Side-chain replacements in a minibinder for a Paenibacillus DUF4367 protein

The surface covered by the binder was made mostly of loops, with short stretches of strand and a little helix, and it mixed aromatic and aliphatic side chains with polar ones. It belonged to a DUF4367 domain-containing protein from an unclassified Paenibacillus, and the sequence used may represent a single domain.

Target sequence: MKKILISLFCISSSIGFGYVYSSSLHTHDVHNHLGATIQSDSIAEELSIPELIVKGIVIEELPEVRRETGIYNPKVDTSYLVTPVKVKVEEVISGNLIENEIIYLQRKESTDKLKTNNEVVLMLNRTSDNFYWSYNFNDGVWQVDNGIVSSSTESKMLKGFKNTDATEFVEEIKEELNNSME

Starting binder, 94 residues: MYEVTSKIYDDDENTLELTLRDGDDVRRFRIDLDEDPSLLDRLLAPGFGNAKATHETDDDGEVTLYLKDEGGNRFAVVVDSDDVETLDEPLPER

Predicted complex (target, then binder):
């Protein structure tokens, strides 16, 4: 019987009790991605995960639309609102893109809201319907203001780039990715 | 590699039940969202609709579920073996 085989491991499992997630969950207020997030071991590894990294300018905010999560609950609406944002691509820093415009889906709850004429660096993954979503929530959204990049990211690998020169930021991304191609 | 074929949120228990399928191999994972509040934000993200999954079980019987959402974002959830069910679906009596 399948149920009987489970009891054979009771002795060994008692040693592992109380070990995983212990202190990391207690500090999650500082690192809202702890416990469930696969953490990169290096900046180069982190930067290699997004499918597309671009520099561009926001040219249009499109009407808000509702998208489904596919999560069923009879009482709770799990759908979410996005504002599609059209971005004119000035440079493809990493990845493959033929088009010179993309549509980035900005979630209503996003902390890094983009407006028309914002200069941006975006780290993106493509959706199945050919839109783009920010890498790891807000970690892929970087605004450029007066030549300085800003982001709300709490990524241990990326947060050191906050408030740095935008040209240097883009060059560092290229450099990290080129060095990892060996 | 498993496809996530069902996602059921229980708002009373604040749990998410994922059903994973790889051919005839069907598993059900129950995830307690109270233990990791940030996980809910990830699981409600638009990229999760077509998630892929793998899992591994360590020598102590602890199960780690590895998820990759449609956007390529990766994360892991550790669950007790009691929260993992292998669905033993007999052939239909036809």
């Amino acid at each position: 019987m399948k149920k009987i085989l489970i009891s054979l491991f009771c002795i060994s499992s008692s040693i592992g009790f109380g070990y995983v997630y212990s202190s990391s969950l207690h500090t999650h207020d500082v690192h809202n991605h702890l416990g469930a997030t696969i953490q990169s071991d290096s900046i180069a590894e982190e930067l290699s995960i997004p499918e597309l990294i671009v520099k561009g300018i926001v040219i249009e905010e499109l009407p808000e639309v509702r998208r489904e999560t596919g999560i069923y609950n009879p009482k709770v609406d799990t759908s979410y609102l996005v504002t599609p944002v059209k971005v004119k691509v000035e440079e493809v820093i990493s990845g493959n893109l033929i088009e010179n415009e993309i549509i980035y889906l900005q979630r209503k709850e996003s902390t890094d809201k983009l407006k028309t004429n914002n200069e941006v660096v975006l780290m993106l993954n493509r959706t199945s319907d050919n839109f783009y979503w920010s890498y790891n929530f807000n970690d892929g959204v970087w605004q450029v203001d007066n030549g300085i990049v800003s982001s709300s990211t709490e990524s241990k690998m990326l947060k050191g780039f906050k408030n740095t020169d935008a040209t240097e930021f883009v060059e560092e991304i290229k450099e990290e990715l080129n060095n990892s191609m060996e | 590699m498993y496809e996530v074929t069902s996602k059921i949120y229980d708002d009373d228990e604040n749990t998410l039940e994922l059903t994973l399928r790889d051919g005839d191999d069907v598993r059900r994972f129950r995830i307690d969202l109270d233990e990791d509040p940030s996980l809910l934000d990830r699981l409600l993200a638009p990229g999760f609709g077509n998630a892929k999954a793998t899992h591994e079980t360590d020598d102590d019987g602890e199960v780690t579920l590895y998820l990759k959402d449609e956007g390529g974002n990766r994360f892991a959830v550790v669950v007790d073996s009691d929260d993992v069910e292998t669905l033993d679906e007999p052939l239909p009596e036809r």

All structures and effects described here were predicted by computation, and none was checked in the laboratory. Each mutant was made from the baseline, the best design up to that point, and compared with it. The first baseline was the starting binder, which could not be placed reliably on the target. Residues belong to the binder unless identified as the target's.

1. The first mutant combined F48Y, in a loop, with R74S, in strand 6, adding a hydroxyl at one site and removing a positive charge at the other. Neither original residue had contacts that could be assigned. The predicted effect was negative, and the baseline stood. The mutant also lacked a reliable placement, so no structural reason could be given.

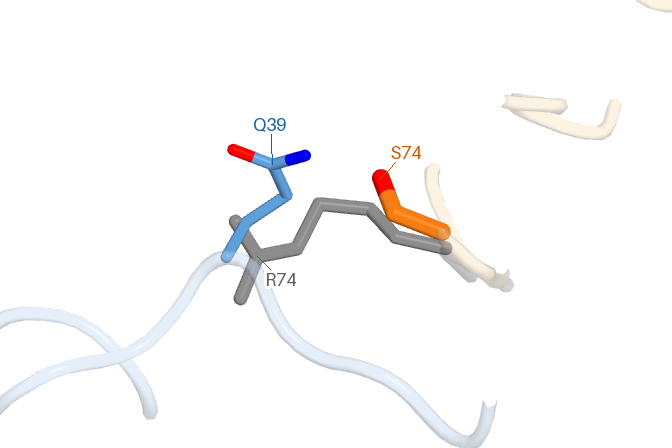
R74S near target Q39, with the old side chain in gray, the new one in orange and target residues in blue. These views use one predicted model apiece and draw its polar contacts as dashes; the description keeps to bonds found in a majority of the models.

2. K7E reversed a charge in strand 1, E35A removed one from a loop, and N73L exchanged an amide for a hydrocarbon in strand 6. The partners of all three original residues were unknown. Together the replacements had a negative predicted effect and were discarded. The binding mode remained uncertain, leaving the result unexplained.

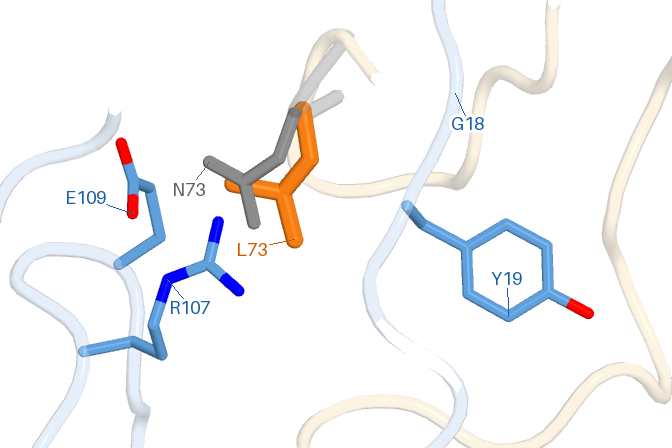
N73L with target G18, Y19, R107 and E109.

3. E35K reversed the loop charge, while F75Y added a hydroxyl to a ring in strand 6. Again, the old residues had no known contacts. The predicted effect was positive, and this mutant became the baseline. The binder now took up a definable position, with Y75 against target F137 and K35 making no consistent contact. Pairing of the aromatic rings may have helped, but phenylalanine offers a ring too, and the charge reversal could have contributed.

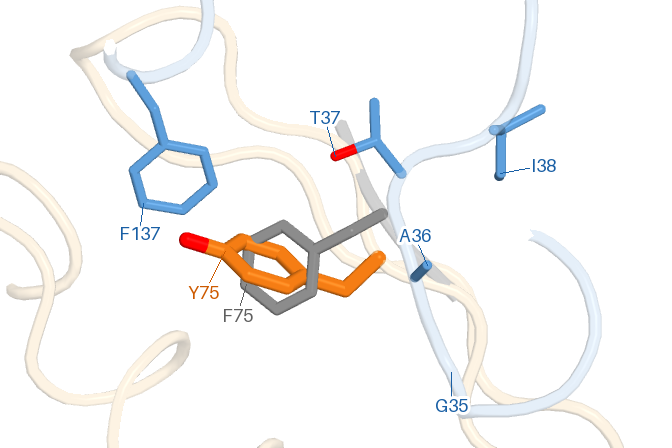
F75Y with target G35, A36, T37, I38 and F137.

4. Two loop aspartates were exchanged in D11W and D36S. D11 had formed a hydrogen bond with target N73 and a salt bridge with target K75, and had rested on target V76; D36 only grazed target L34. The predicted effect was strongly negative, and neither replacement was kept. The mutant could no longer be placed with confidence. Tryptophan cannot form a salt bridge, so loss of the D11 carboxylate was the likelier cause, although it was not tested alone.

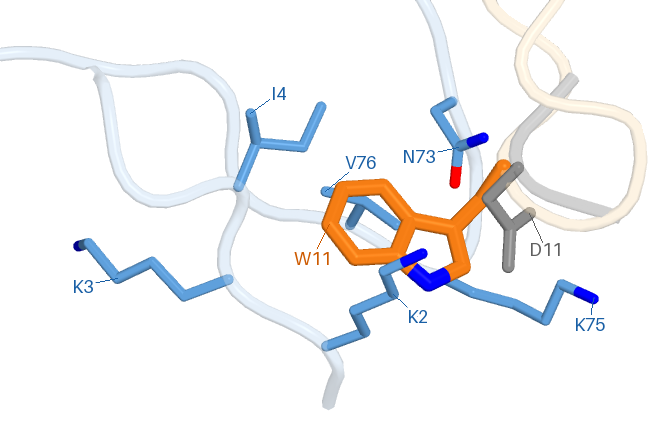
D11W with target N73, K75 and V76.

5. D41N neutralized a residue in helix 1 that had no lasting contact, and Y66F removed the hydroxyl from a strand 5 ring lying against target I38. This pair gave a negative predicted effect, leaving the baseline unchanged. The binder moved: F66 met target Y21 and L25, N41 brushed target R107, and L44 lost its contact with target T78. The new packing may not have repaid what was lost, but the replacements could not be judged separately.

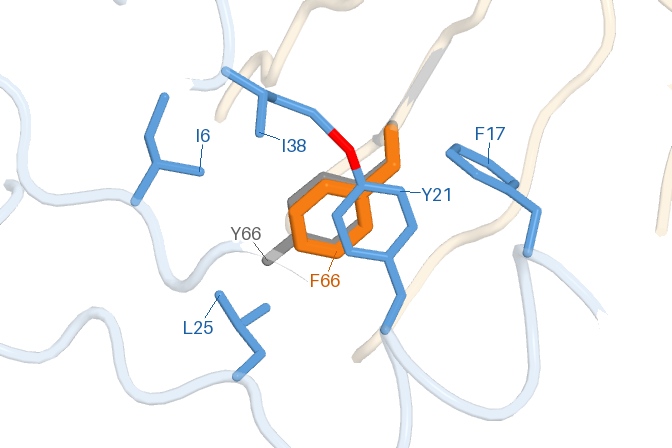
Y66F with target F17, Y21, L25 and I38.

6. Y9W enlarged an aromatic residue in strand 1. The tyrosine had used its backbone to hydrogen-bond with the backbone of target Y72 and with target N73, against which it also packed. On its own, this replacement had a positive predicted effect, and it was carried forward. W9 preserved those interactions and reached target V76 and T78 as well. As the binder adjusted, N50 gained a hydrogen bond to target S128 and D11 left target V76. The broader indole ring probably covered more of this patch without disturbing the backbone pairing.

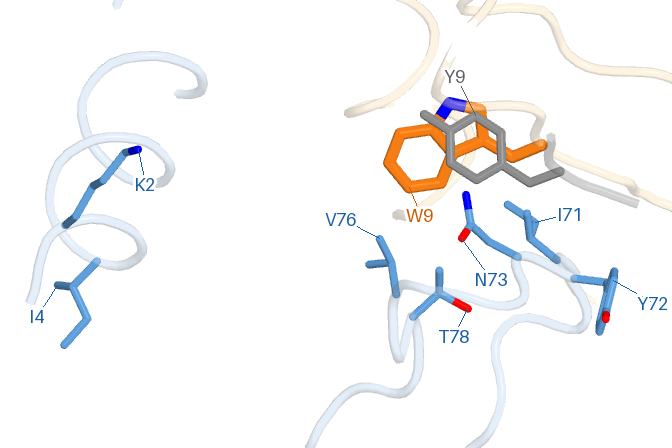
Y9W with target I71, Y72, N73, V76 and T78.

7. S38G removed a small side chain from helix 1, where the serine had made no persistent contact. The predicted effect was neutral, so the baseline retained serine. Glycine made no lasting contact either. A shift in position gave R74 a salt bridge with target E45 but separated K35 from target L34, and these changes may have offset each other.

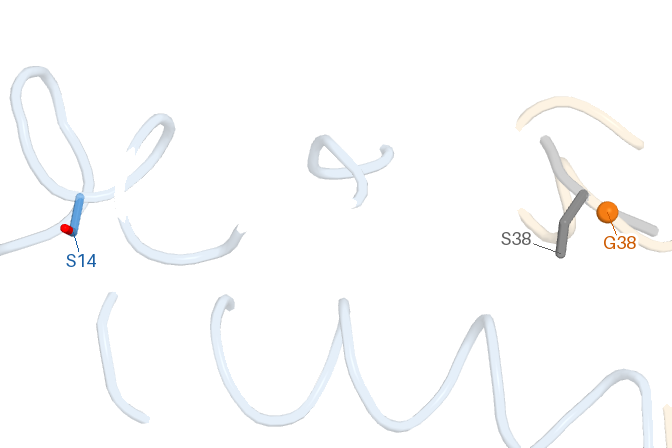
S38G near target S14.

8. N50Q and G71Y enlarged two loop residues. N50 had been hydrogen-bonded to target S128, while the backbone of G71 bonded to target N125 and to the backbone of target N136. The predicted effect was large and negative, and the mutant was set aside. Y71 kept the backbone bonds and added packing against target T127 and W133, but Q50 lost its hold on target S128. E70 was parted from target T127 and W133, and K35 from target L34. The tyrosine may have displaced its neighbor E70, though the lost bond at position 50 could also have mattered.

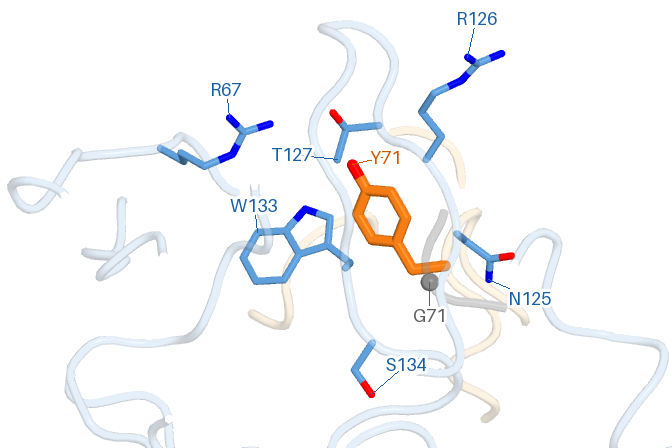
G71Y with target R67, N125, T127 and W133.

9. G71Y appeared again, now with R42I in helix 1 and E62K in strand 5. G71 had supplied the backbone bonds just described, R42 had lightly touched target T37 and F137, and E62 had no regular partner. The predicted effect was strongly negative, so the baseline was retained. No dependable binding mode emerged. A second setback involving Y71 suggested that a large ring suited this loop poorly, but neither mutant isolated it.

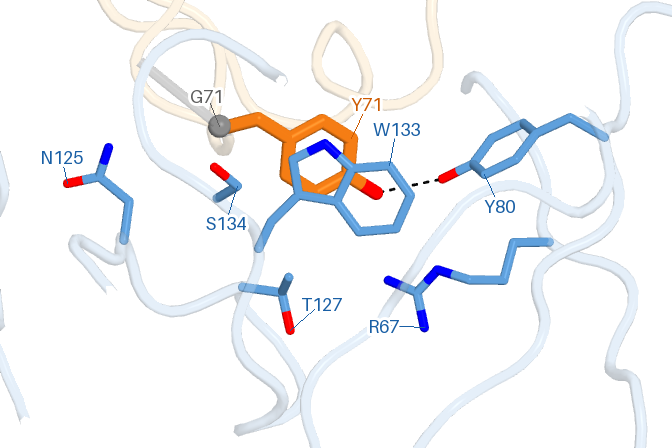
G71Y with target Y80, N125, T127, W133 and S134.

10. G71A added a methyl group to the glycine that bonded with target N125 and N136. Y75F restored the original ring in strand 6, where tyrosine now only skimmed target A36, I38 and F137. For this combination the predicted effect was negative, and it was not adopted. A71 kept the bond to target N125 and lay against target W133, but lost the bond to target N136. F75 grazed target A36, T37 and I38, and V78 gained contact with target L34. Either the missing backbone bond or the missing hydroxyl might have accounted for the decline.

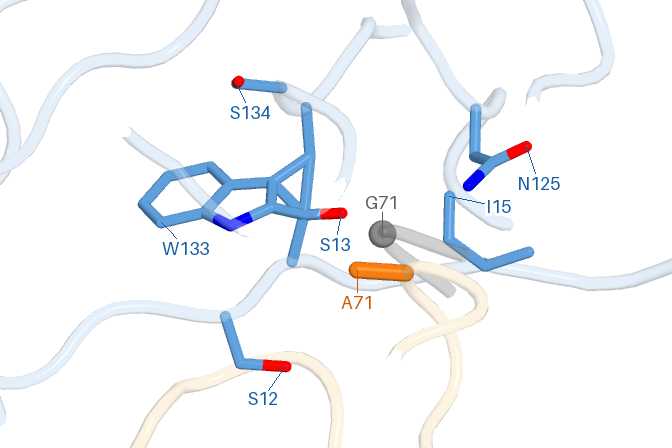
G71A with target N125, W133 and S134.

11. G71D alone placed a carboxylate on the same glycine, whose backbone had engaged target N125 and N136. A strongly negative predicted effect followed, and glycine stayed. The binder lost its defined position. Where a backbone approaches the target this closely, a charged side chain probably finds little room and too little water to solvate it.

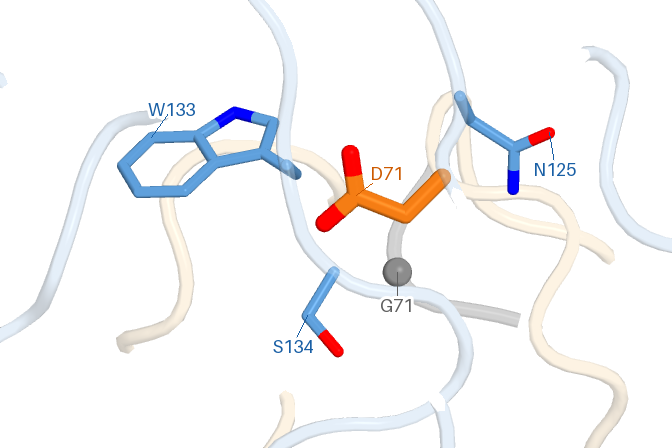
G71D with target N125, W133 and S134.

12. W9R was paired with D58E in strand 4. W9 had made backbone bonds to target Y72 and N73 and covered target N73, V76 and T78, whereas D58 had no consistent contact. The predicted effect was sharply negative, and both replacements were dropped. The mutant had no trustworthy placement. D58E was conservative, so the likelier cause was the exchange of a broad, rigid ring for a flexible, charged chain.

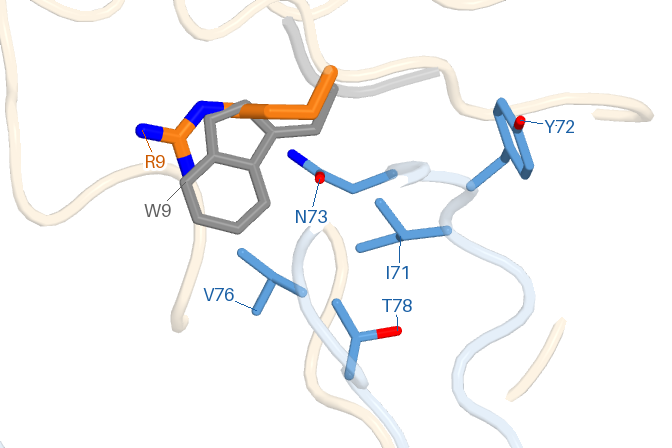
W9R with target I71, Y72, N73, V76 and T78.

13. R42D and P46V altered helix 1, accompanied by G71A in the loop. R42 had brushed target T37 and F137, P46 had rested against target Y80, R107 and W133, and G71 had bonded to target N125 and N136. The predicted effect was positive, and all three entered the baseline. D42 packed against target F137, while V46 contacted target W133 and F137 and made a backbone hydrogen bond to target Y80. A71 again traded the target N136 bond for contact with target W133.

The binder also resettled. S38 met target G35, and F48 gained a backbone bond with target T69 and packing against target I71. Links from E70, N73 and A76 to target W133, N136 and A36, respectively, were lost. Valine, unlike proline, has a backbone NH to donate, which may have helped, but no single replacement could be credited. Given mutant 10, the value of A71 itself remained uncertain.

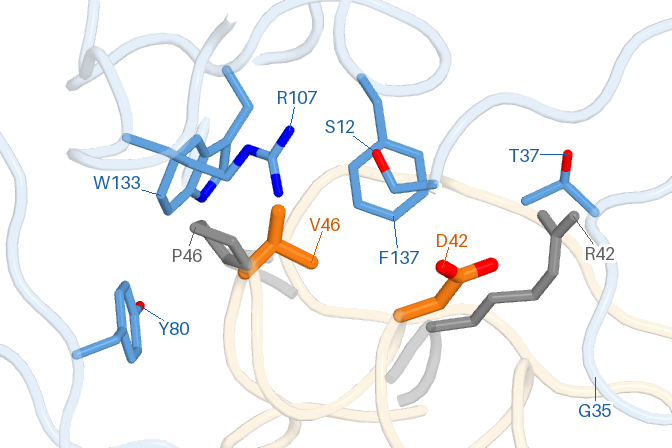
R42D and P46V with target G35, T37, Y80, R107, W133 and F137.

14. D36Y introduced a ring at a loop position where aspartate had only just reached target A36. The predicted effect proved negative, and aspartate was kept. Y36 did pack against target A36, and A76 regained its backbone bond to that residue. However, the binder moved, pulling S38 from target G35 and N73 from target T37. Accommodating the ring may have cost more along this target loop than it gained.

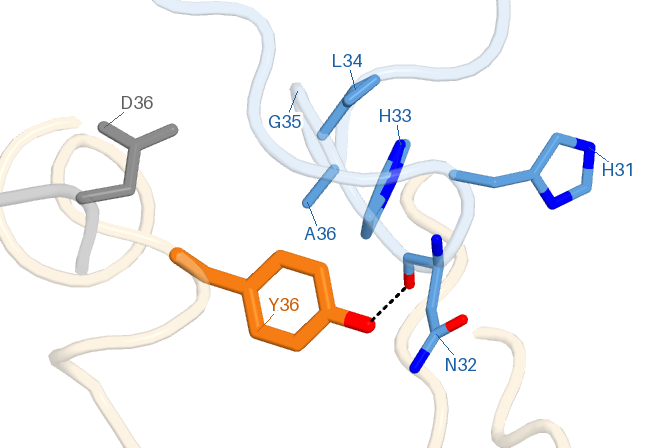
D36Y with target H33, L34, G35 and A36.

15. N50H and E70D changed two loop residues. N50 had hydrogen-bonded to target S128, and E70 had made only glancing contact with target R67, R126, T127 and W133. Here the predicted effect was positive, making this mutant the baseline. H50 both kept the hydrogen bond and packed against target S128. D70 still grazed target T127 and W133, while N73 lost contact with target F137. A flat ring able to hydrogen-bond plausibly suited position 50, where glutamine had lost the bond, although the shorter acid at position 70 may have shared in the gain.

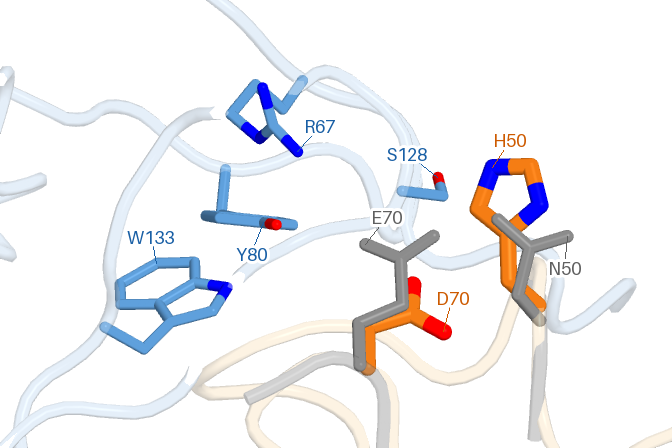
E70D and N50H with target R67, Y80, S128 and W133.

16. K68F replaced a strand 5 lysine with no steady partner, and G72D replaced a strand 6 glycine that lightly touched target N125. The predicted effect was strongly negative, and the baseline held. Neither new residue made a lasting contact. The binder shifted, and helix 1 lost the contacts of S38 with target G35 and of L39 and D42 with target A36. The replacements may have acted indirectly by disturbing the binder's sheet, but the contacts did not reveal how.

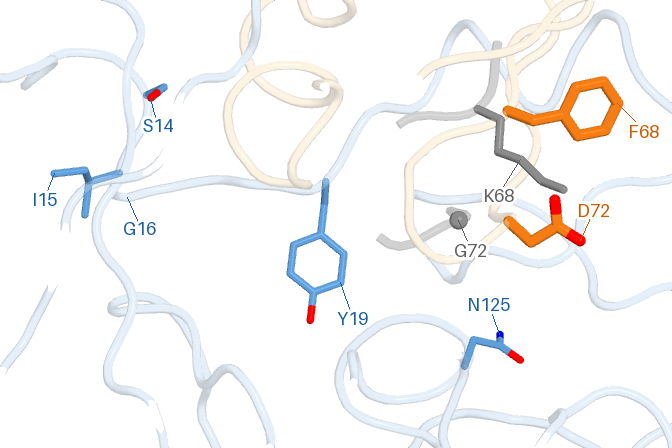
K68F and G72D with target S14, I15, G16, Y19 and N125.

The best design overall was mutant 15, which carried Y9W, E35K, R42D, P46V, N50H, E70D, G71A and F75Y. It was predicted to be far better than the starting binder, and its interface was modelled with confidence.

Final binder: MYEVTSKIWDDDENTLELTLRDGDDVRRFRIDLDKDPSLLDDLLAVGFGHAKATHETDDDGEVTLYLKDDAGNRYAVVVDSDDVETLDEPLPER

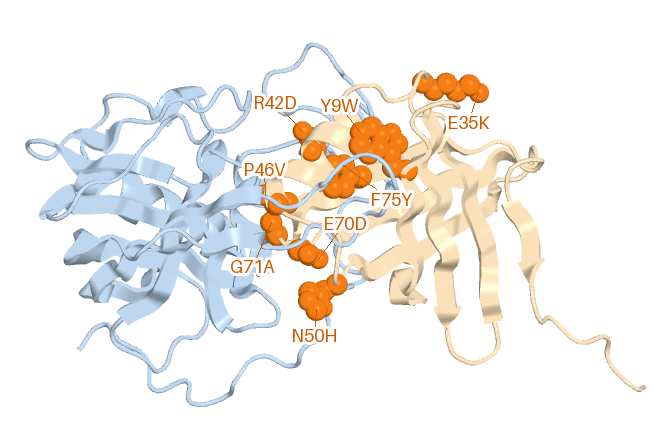
The final complex, with the target in pale blue, the binder in pale orange and side chains that differ from the start as orange spheres.

The predictions favored a binder that combined backbone hydrogen bonds with well-fitted side chains. In strand 1, K7 and W9 paired with the backbone of target Y72, and tryptophan at position 9, the only isolated improvement, covered target N73, V76 and T78. The acidic D11 and D12 complemented target K75.

Along helix 1, the models favored small or aliphatic residues and one aspartate. S38, L39 and D42 followed target G35 and A36, L44 met target T69, I71 and T78, A45 engaged target R107, and V46 lay against target W133 and F137. F48 and G49 bonded to the backbone of target T69, and histidine at position 50 suited target S128. Y66 rested on target Y21, while N73 to A76 in strand 6 engaged target A36 to I38, I49 and N136.

Position 71, beside target N125 and W133, appeared to need glycine or alanine. The predictions argued most directly against aspartate there and tyrosine at position 36. With less certainty, because other replacements accompanied them, they also disfavored tyrosine at position 71, arginine at position 9, loss of the acid at position 11, and the combination of K68F with G72D.